# Shaping a minibinder against Phaeosphaeria nodorum Ecp2

An aspartate sits in an exposed strand of the Ecp2 effector domain-containing protein from Phaeosphaeria nodorum, offering a negative charge beside backbone that another strand can pair with. This protein is our target, and a 63-residue minibinder is our starting point.

Target sequence: MRLTTTAILLPLLSLLSPTQAKPGSCPNAKYPTKPQYIEGYTAFCDNYMPVTGYYNLHTDDTLIANSPLIQADGSTARWVFKISIWTSNSYSNLLVNKYVDKDVCLRHFGAMLDLGGMGRDWCTVDGMFVAGAKGNEDLVAFKGGKNSLQIREIGNTQVVFESYRMRV

Starting binder: MEKLIEIFELGGIKFKLFEFAVEDKNGKEKKGYSHYYFKDGREKRLIVPNATSKEDLLKFIKQ

The two are predicted to dock like this:
């Protein structure tokens, strides 16, 4: 017996083989789980957004903070949450508070986890797999990311959101 | 209101360190820190609202 058995095994072997379509791995990497990252950026946005009285942001400003996150191996590391206001406008020091509120903050840091777009900076942790179906988001670790928002009203001005492990 | 604390150079770039008071969401006052520096023909500001010391602030220059 026979080529039929071989044909059946080929589809199974393709499923077992690592493919370039799989999310990246986090070998030896200390990265926060998805729930830990969500907790981190939620706290950041809750503490420092909206800017209606706590922090005035202007063009050429960068707001940066860090917080401890529990990584997939159980260790703790400090992770950066950063909002930078970039402009090519020759006129500087323009107030941008009304364009950067808590909902904007949550959406843009959260979008970094999105598989279909801007959030390509996640991976699976060693010994953890992205299983099909719901309920497996805890098995995915965030390795960092970047996202941006254009402020068309100010001319060539954007808000850049970044998160990554704090460099030593 | 920002209070100038120090002027220093790092990597050929001049930094002006400022301290400011902020209120958190519960109305509690705490201190934050910022740097002003010149890059690409523009003055830029780095705001570090959760730094608790100058040493903490300096770590963010590398970020």
């Amino acid at each position: 017996m026979r080529l039929t058995t071989t044909a059946i095994l080929l589809p199974l072997l393709s499923l077992l083989s690592p493919t370039q379509a799989k999310p990246g791995s986090c070998p030896n990497a200390k990265y926060p789980t998805k729930p830990q990252y969500i907790e981190g950026y939620t706290a950041f946005c809750d503490n420092y957004m909206p800017v209606t009285g706590y922090y005035n942001l202007h063009t050429d400003d960068t707001l940066i903070a860090n917080s401890p996150l529990i990584q997939a191996d159980g260790s703790t590391a400090r992770w950066v949450f950063k909002i930078s206001i970039w402009t090519s406008n020759s006129y500087s020091n323009l107030l941008v508070n009304k364009y950067v509120d808590k909902d904007v903050c949550l959406r843009h840091f959260g979008a970094m986890l999105d598989l279909g777009g801007m959030g390509r900076d996640w991976c699976t942790v060693d010994g953890m797999f992205v299983a099909g179906a719901k309920g497996n988001e805890d098995l995915v670790a965030f390795k960092g990311g970047k996202n941006s928002l254009q402020i068309r009203e100010i001319g060539n001005t954007q808000v850049v959101f970044e998160s990554y492990r704090m460099r030593v | 209101m920002e209070k100038l604390i120090e002027i220093f150079e790092l990597g050929g770039i001049k930094f002006k360190l400022f301290e400011f008071a902020v209120e958190d969401k519960n109305g509690k006052e705490k201190k934050g820190y910022s740097h002003y520096y010149f890059k690409d023909g523009r003055e830029k500001r780095l705001i570090v609202p959760n730094a608790t010391s100058k040493e903490d602030l300096l770590k963010f220059i590398k970020q």

All structures and binding effects here are computed by a model, not measured. Each candidate adds swaps to the incumbent, the best design so far, and is judged against it. The aspartate is target D61, within the stretch D60 to I64 that pairs with the binder's fourth strand.

## The paired strand and its arginines

We begin with I47V and V48E. Binder I47 rests against target D61 and L63 and shares backbone hydrogen bonds with T62 and I64, while binder V48 touches I64. The predicted binding call is a large loss. The model finds no reliable placement, perhaps because trimming one hydrophobic side chain and charging its neighbor weakens the pairing.

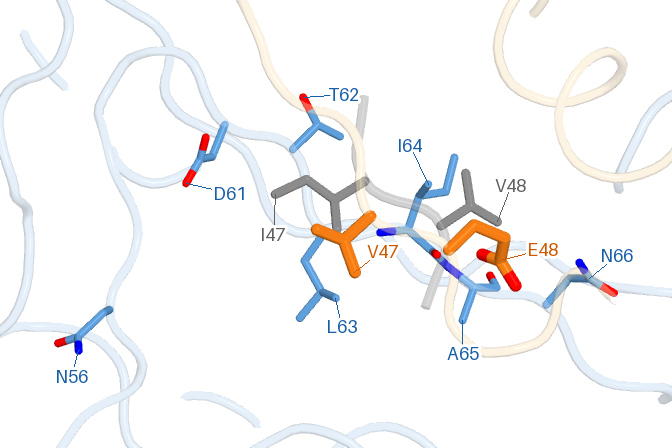
I47V and V48E near target D61 to N66, with old side chains gray, new ones orange and target residues blue. Throughout, dashed lines are the polar contacts of just the one model drawn; the text follows the consensus of the predictions, so the two can differ.

Next come R42P and K62Y. Binder R42 forms a salt bridge with target D60 and a hydrogen bond to the N89 backbone; helix residue K62 only grazes the target's tail. Next to the incumbent, this variant is predicted to bind worse. P42 touches target N89 and S92, Y62 makes no lasting contact, and binder R45 loses its backbone bond to D60. Proline has neither charge nor a backbone NH, which may loosen this end.

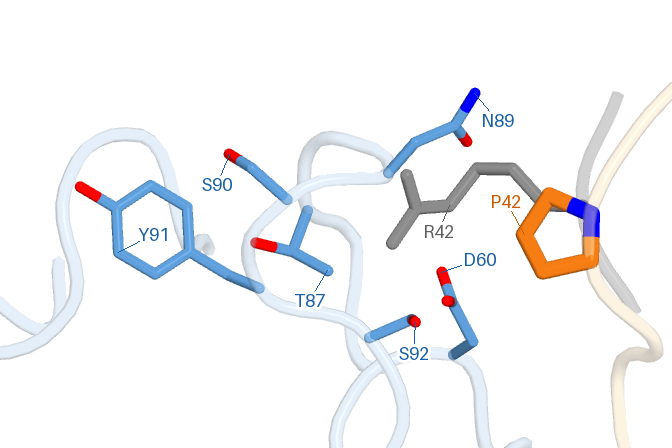
R42P beside target D60, N89 and S92.

Now take F20H and R45Y. Binder F20 leans on target Y55. R45 pairs with the D60 and T62 backbone, forms a salt bridge with D61, and hydrogen-bonds to H58 and the N56 backbone. With both swaps, the modelled interaction is severely undermined. No dependable complex emerges; tyrosine probably cannot replace arginine's polar network, though F20H may contribute.

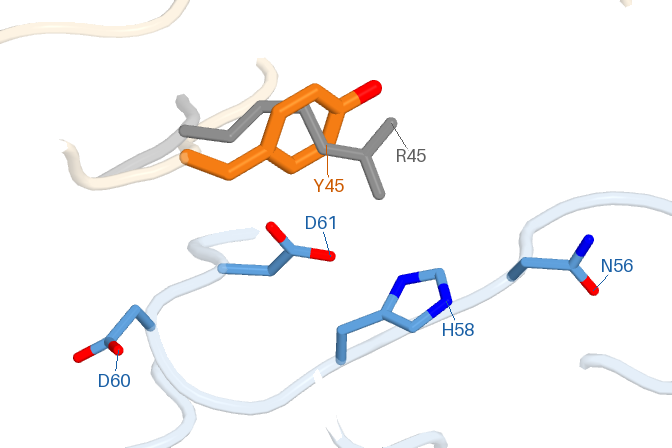
R45Y laid onto the earlier pose, near target N56, H58, D60 and D61.

R42L and I47Y alter the binder's partners for target D60 and L63. Predicted target engagement falls sharply, and the docking becomes uncertain. Leucine cannot form a salt bridge, and tyrosine may crowd the paired strands.

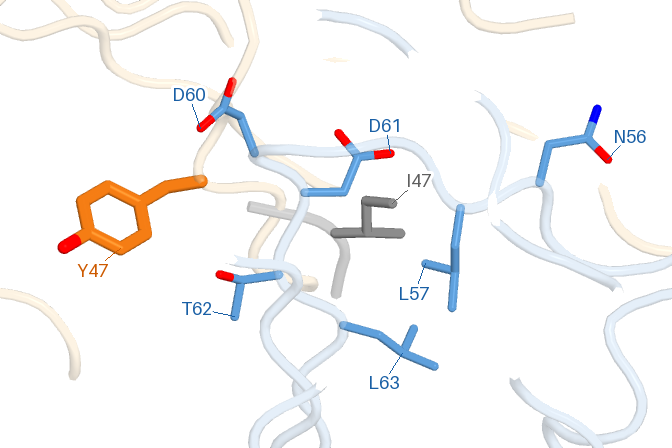
I47Y laid onto the earlier pose, near target D61, T62 and L63.

N26F changes a binder loop residue with no regular contact, while R45E changes the partner of target D61. The pair is predicted to be strongly affinity-reducing. No trustworthy placement results, plausibly because glutamate brings negative charge toward target D60 and D61.

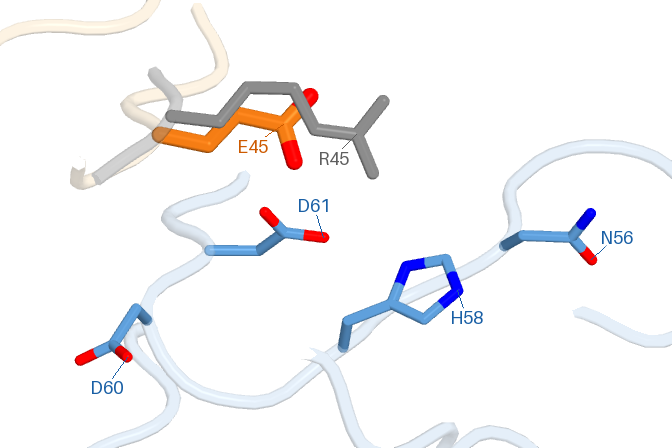
R45E laid onto the earlier pose, near target H58, D60 and D61.

N26Q varies that same free loop position, and R42A replaces the arginine at target D60. The computed call is a large loss. Neither new residue holds a contact, and binder R45 again loses its backbone bond to D60. The missing arginine is the likelier cause, though the contacts do not explain why this fares worse than the proline candidate.

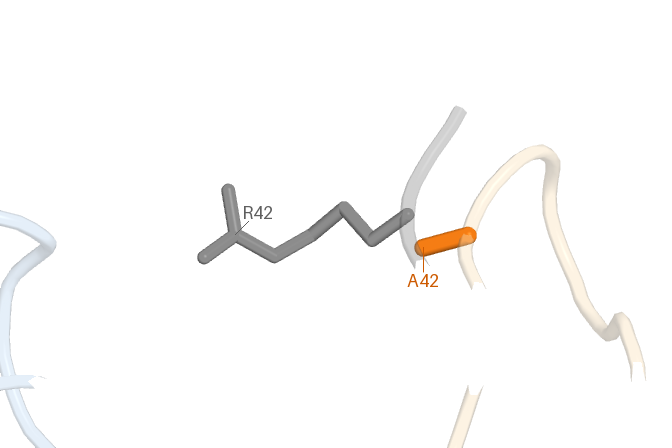
R42A with the old binder laid onto the new pose and no target residue close enough to draw.

R42K and R45Y change the arginines facing target D60 and D61 together. The variant is expected to bind far worse than the incumbent, and the model cannot settle on an arrangement. Since R45Y is present, we cannot tell whether lysine alone would serve at 42.

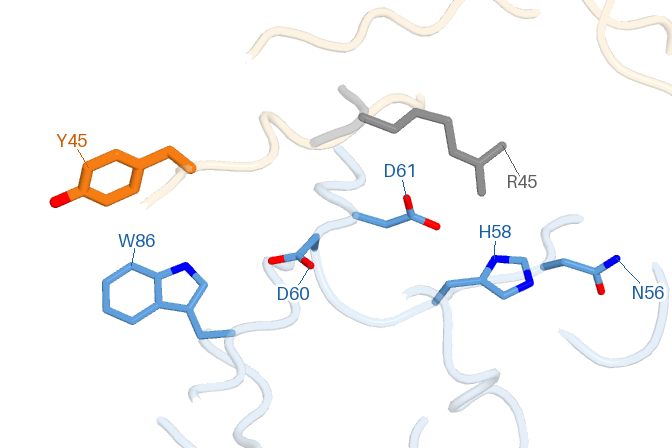
R45Y laid onto the earlier pose, near target N56, H58, D61 and W86.

K25E changes a binder loop residue that brushes target D46 and N47, and R45K changes the arginine spanning N56 to T62. The predicted interaction is greatly weakened. K45 keeps the D61 salt bridge but loses the bonds to N56, H58 and D60, suggesting that charge alone is insufficient. E25 also sits near acidic target D46, a possible added cost.

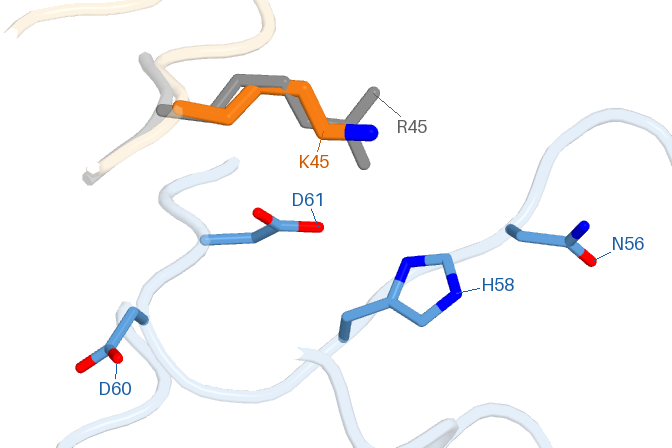
R45K beside target N56, H58, D60 and D61.

## The tyrosine patch and the binder's tail

Consider V22M and P49E. Binder V22 touches target Y55, and P49 nestles among Y48, Y55 and L63. Modelled engagement is reduced. Both new residues touch only target Y48, and binder F60 slips from A65 and N66. Poorer coverage of this largely hydrophobic patch may be responsible.

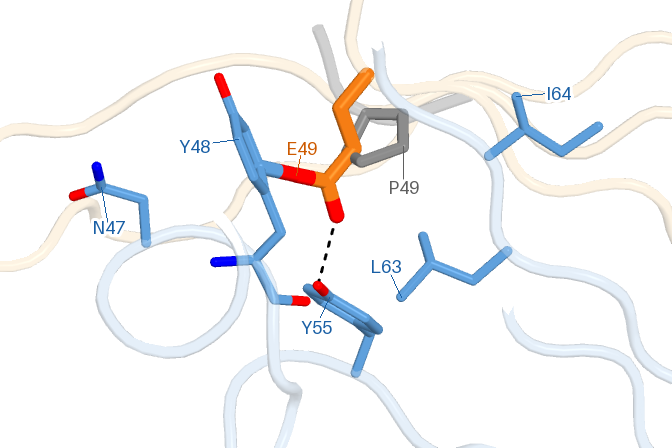
P49E near target Y48, Y55 and L63.

E23D changes a binder residue without stable contact. Its companion, Q63R, changes the terminal residue, which lies against target I64, M166 and R167 and hydrogen-bonds to K82, Y164 and R167. The prediction is affinity-reducing. D23 stays free and R63 touches only target Y164, perhaps because a longer, positive side chain suits the neighborhood of K82 and R167 poorly.

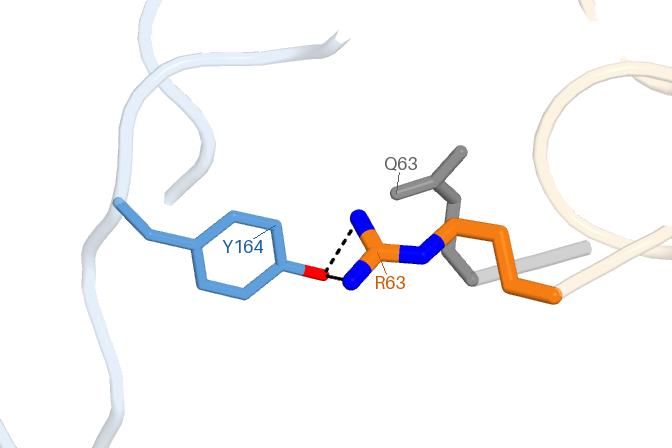
Q63R near target Y164, with the old binder laid onto the new pose.

E23Q now accompanies P49E, combining the free position with the proline by the target's tyrosines. The predicted call is essentially no change, so the incumbent stays. E49 touches target Y48, Y55 and A65, hydrogen-bonds to Y55 and pairs with the I64 backbone. Those gains may offset contacts lost by binder K59 and F60. Glutamate's effect here seems to depend on the accompanying swap.

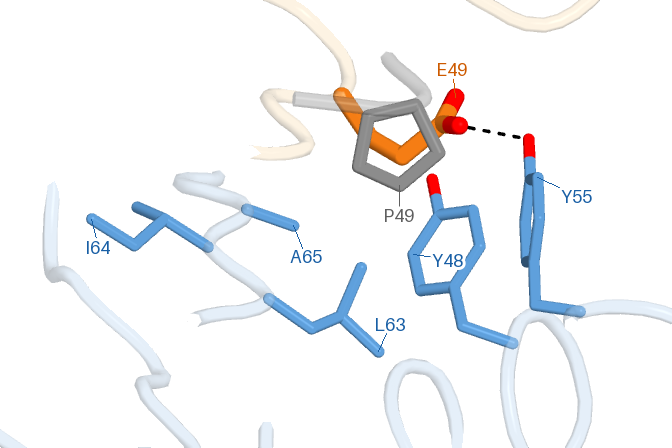
P49E among target Y48, Y55, I64 and A65.

K25V and P49V replace the lysine skimming target D46 and the same proline. This variant is predicted to bind much worse. V49 keeps proline's contacts and adds target A65 and backbone pairing with I64, while binder F60 loses A65 and Q63 loses its bond to Y164. The contacts hardly explain so large a drop; losing K25 may matter.

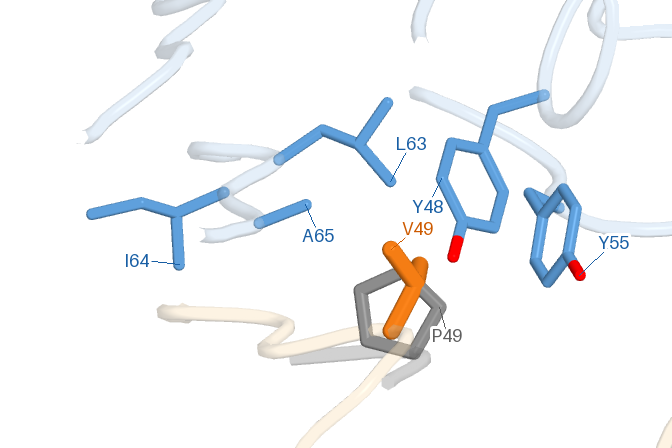
P49V among target Y48, Y55, L63 and A65.

## Along the strand and toward the helix

E43D changes a binder residue that grazes target D60, and R45N revisits the partner of D61. The computed interaction is weakened. N45 still touches D61 and pairs with T62, but its salt bridge is gone, as is that of binder K44 with D60. Short, neutral asparagine probably cannot reproduce arginine's network, though the contacts leave unexplained why this loss is milder than the lysine candidate's.

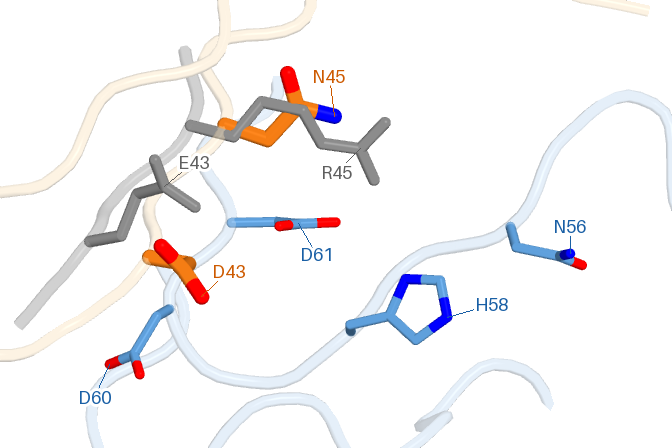
R45N and E43D near target N56, H58, D60 and D61.

I47D and F60W change the isoleucine over target L63 and the helix phenylalanine covering I64, A65, N66 and M166. Predicted engagement drops steeply, with no credible docking. Aspartate beside target D61 and L63 is a likely liability, and tryptophan's bulk could be another.

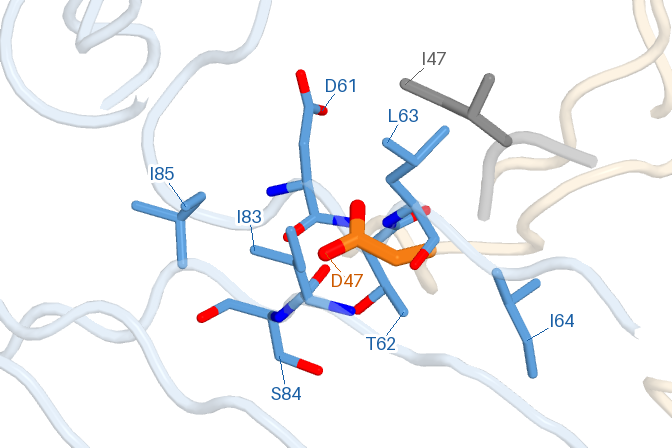
I47D laid onto the earlier pose, near target D61, L63 and I64.

F18Y changes a binder residue that stays clear of the target, while L46A shortens one lying against T62 and I64. The pair is predicted to be affinity-enhancing and becomes the incumbent. Y18 makes no stable contact and A46 only brushes T62, so contacts do not explain the gain. A smaller side chain might let the strands settle together, but neither swap is tested alone.

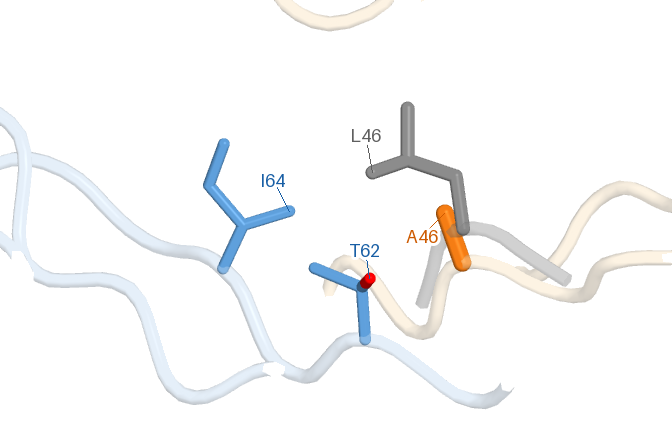
L46A beside target T62 and I64.

## The binder's neighboring strands

On this background come F20I and E23L. Binder F20 now touches target Y54 and Y55, while E23 has no regular partner. The predicted call is a gain, and both swaps carry forward. I20 leaves the target, but L23 meets Y54, as do binder A21 and E29. Leucine's nonpolar surface plausibly suits that ring, although the credit belongs to the pair.

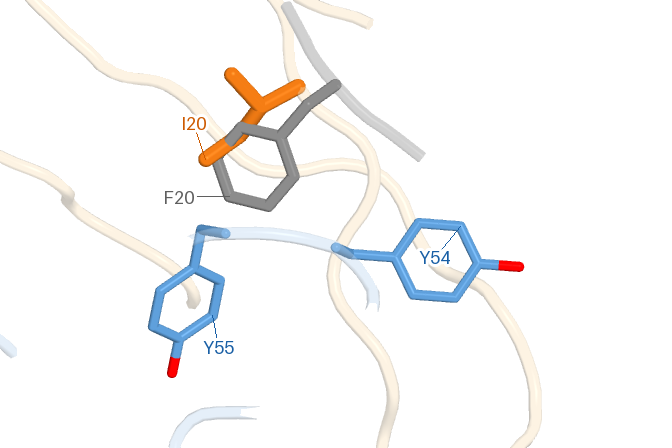
F20I near target Y54 and Y55.

F8M and H35Y change binder residues in the first and third strands, neither in sustained contact with the target. The variant is expected to bind better and takes over as incumbent. Both positions remain out of contact; binder N50 gains a hydrogen bond to target N66, and K59 leaves M166. The benefit is probably indirect, perhaps through the binder's internal packing.

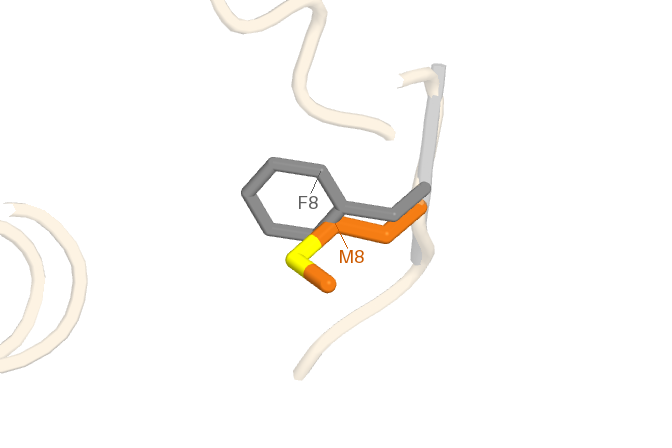
F8M, with no target residue close enough to draw.

## What the target asks of a binder

The best design carries F8M, F18Y, F20I, E23L, H35Y and L46A. It is predicted to bind far better than the start, with a confidently modelled interface.

Final binder: MEKLIEIMELGGIKFKLYEIAVLDKNGKEKKGYSYYYFKDGREKRAIVPNATSKEDLLKFIKQ

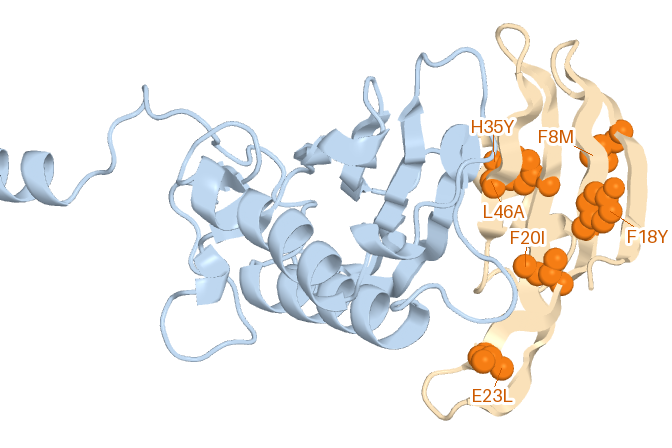
The final complex, with the target pale blue, the binder pale orange and side chains that differ from the start as orange spheres.

The predictions favor a binder strand paired with target D60 to I64, with arginines at binder 42 and 45 facing D60 and D61 and K44 adding a salt bridge. They favor hydrophobic I47 and V48 over target L63 and I64, while alanine suffices at 46. Around the target's tyrosines, the favored arrangement places binder P49 at Y48, V22 at Y55, and leucine 23 and hydrogen-bonding E29 at Y54. At the other end, it keeps polar N50 at target N66, aromatic F60 over I64 and M166, and terminal Q63 among K82, Y164 and R167.

The predictions discourage replacing either arginine, putting acids at binder 45, 47 or 48, resizing I47, removing K25 or placing arginine at 63. Because every candidate pairs its swaps, these single-position lessons remain inferences. The modelled gains all preserve the central polar contacts while adjusting side chains around and behind them.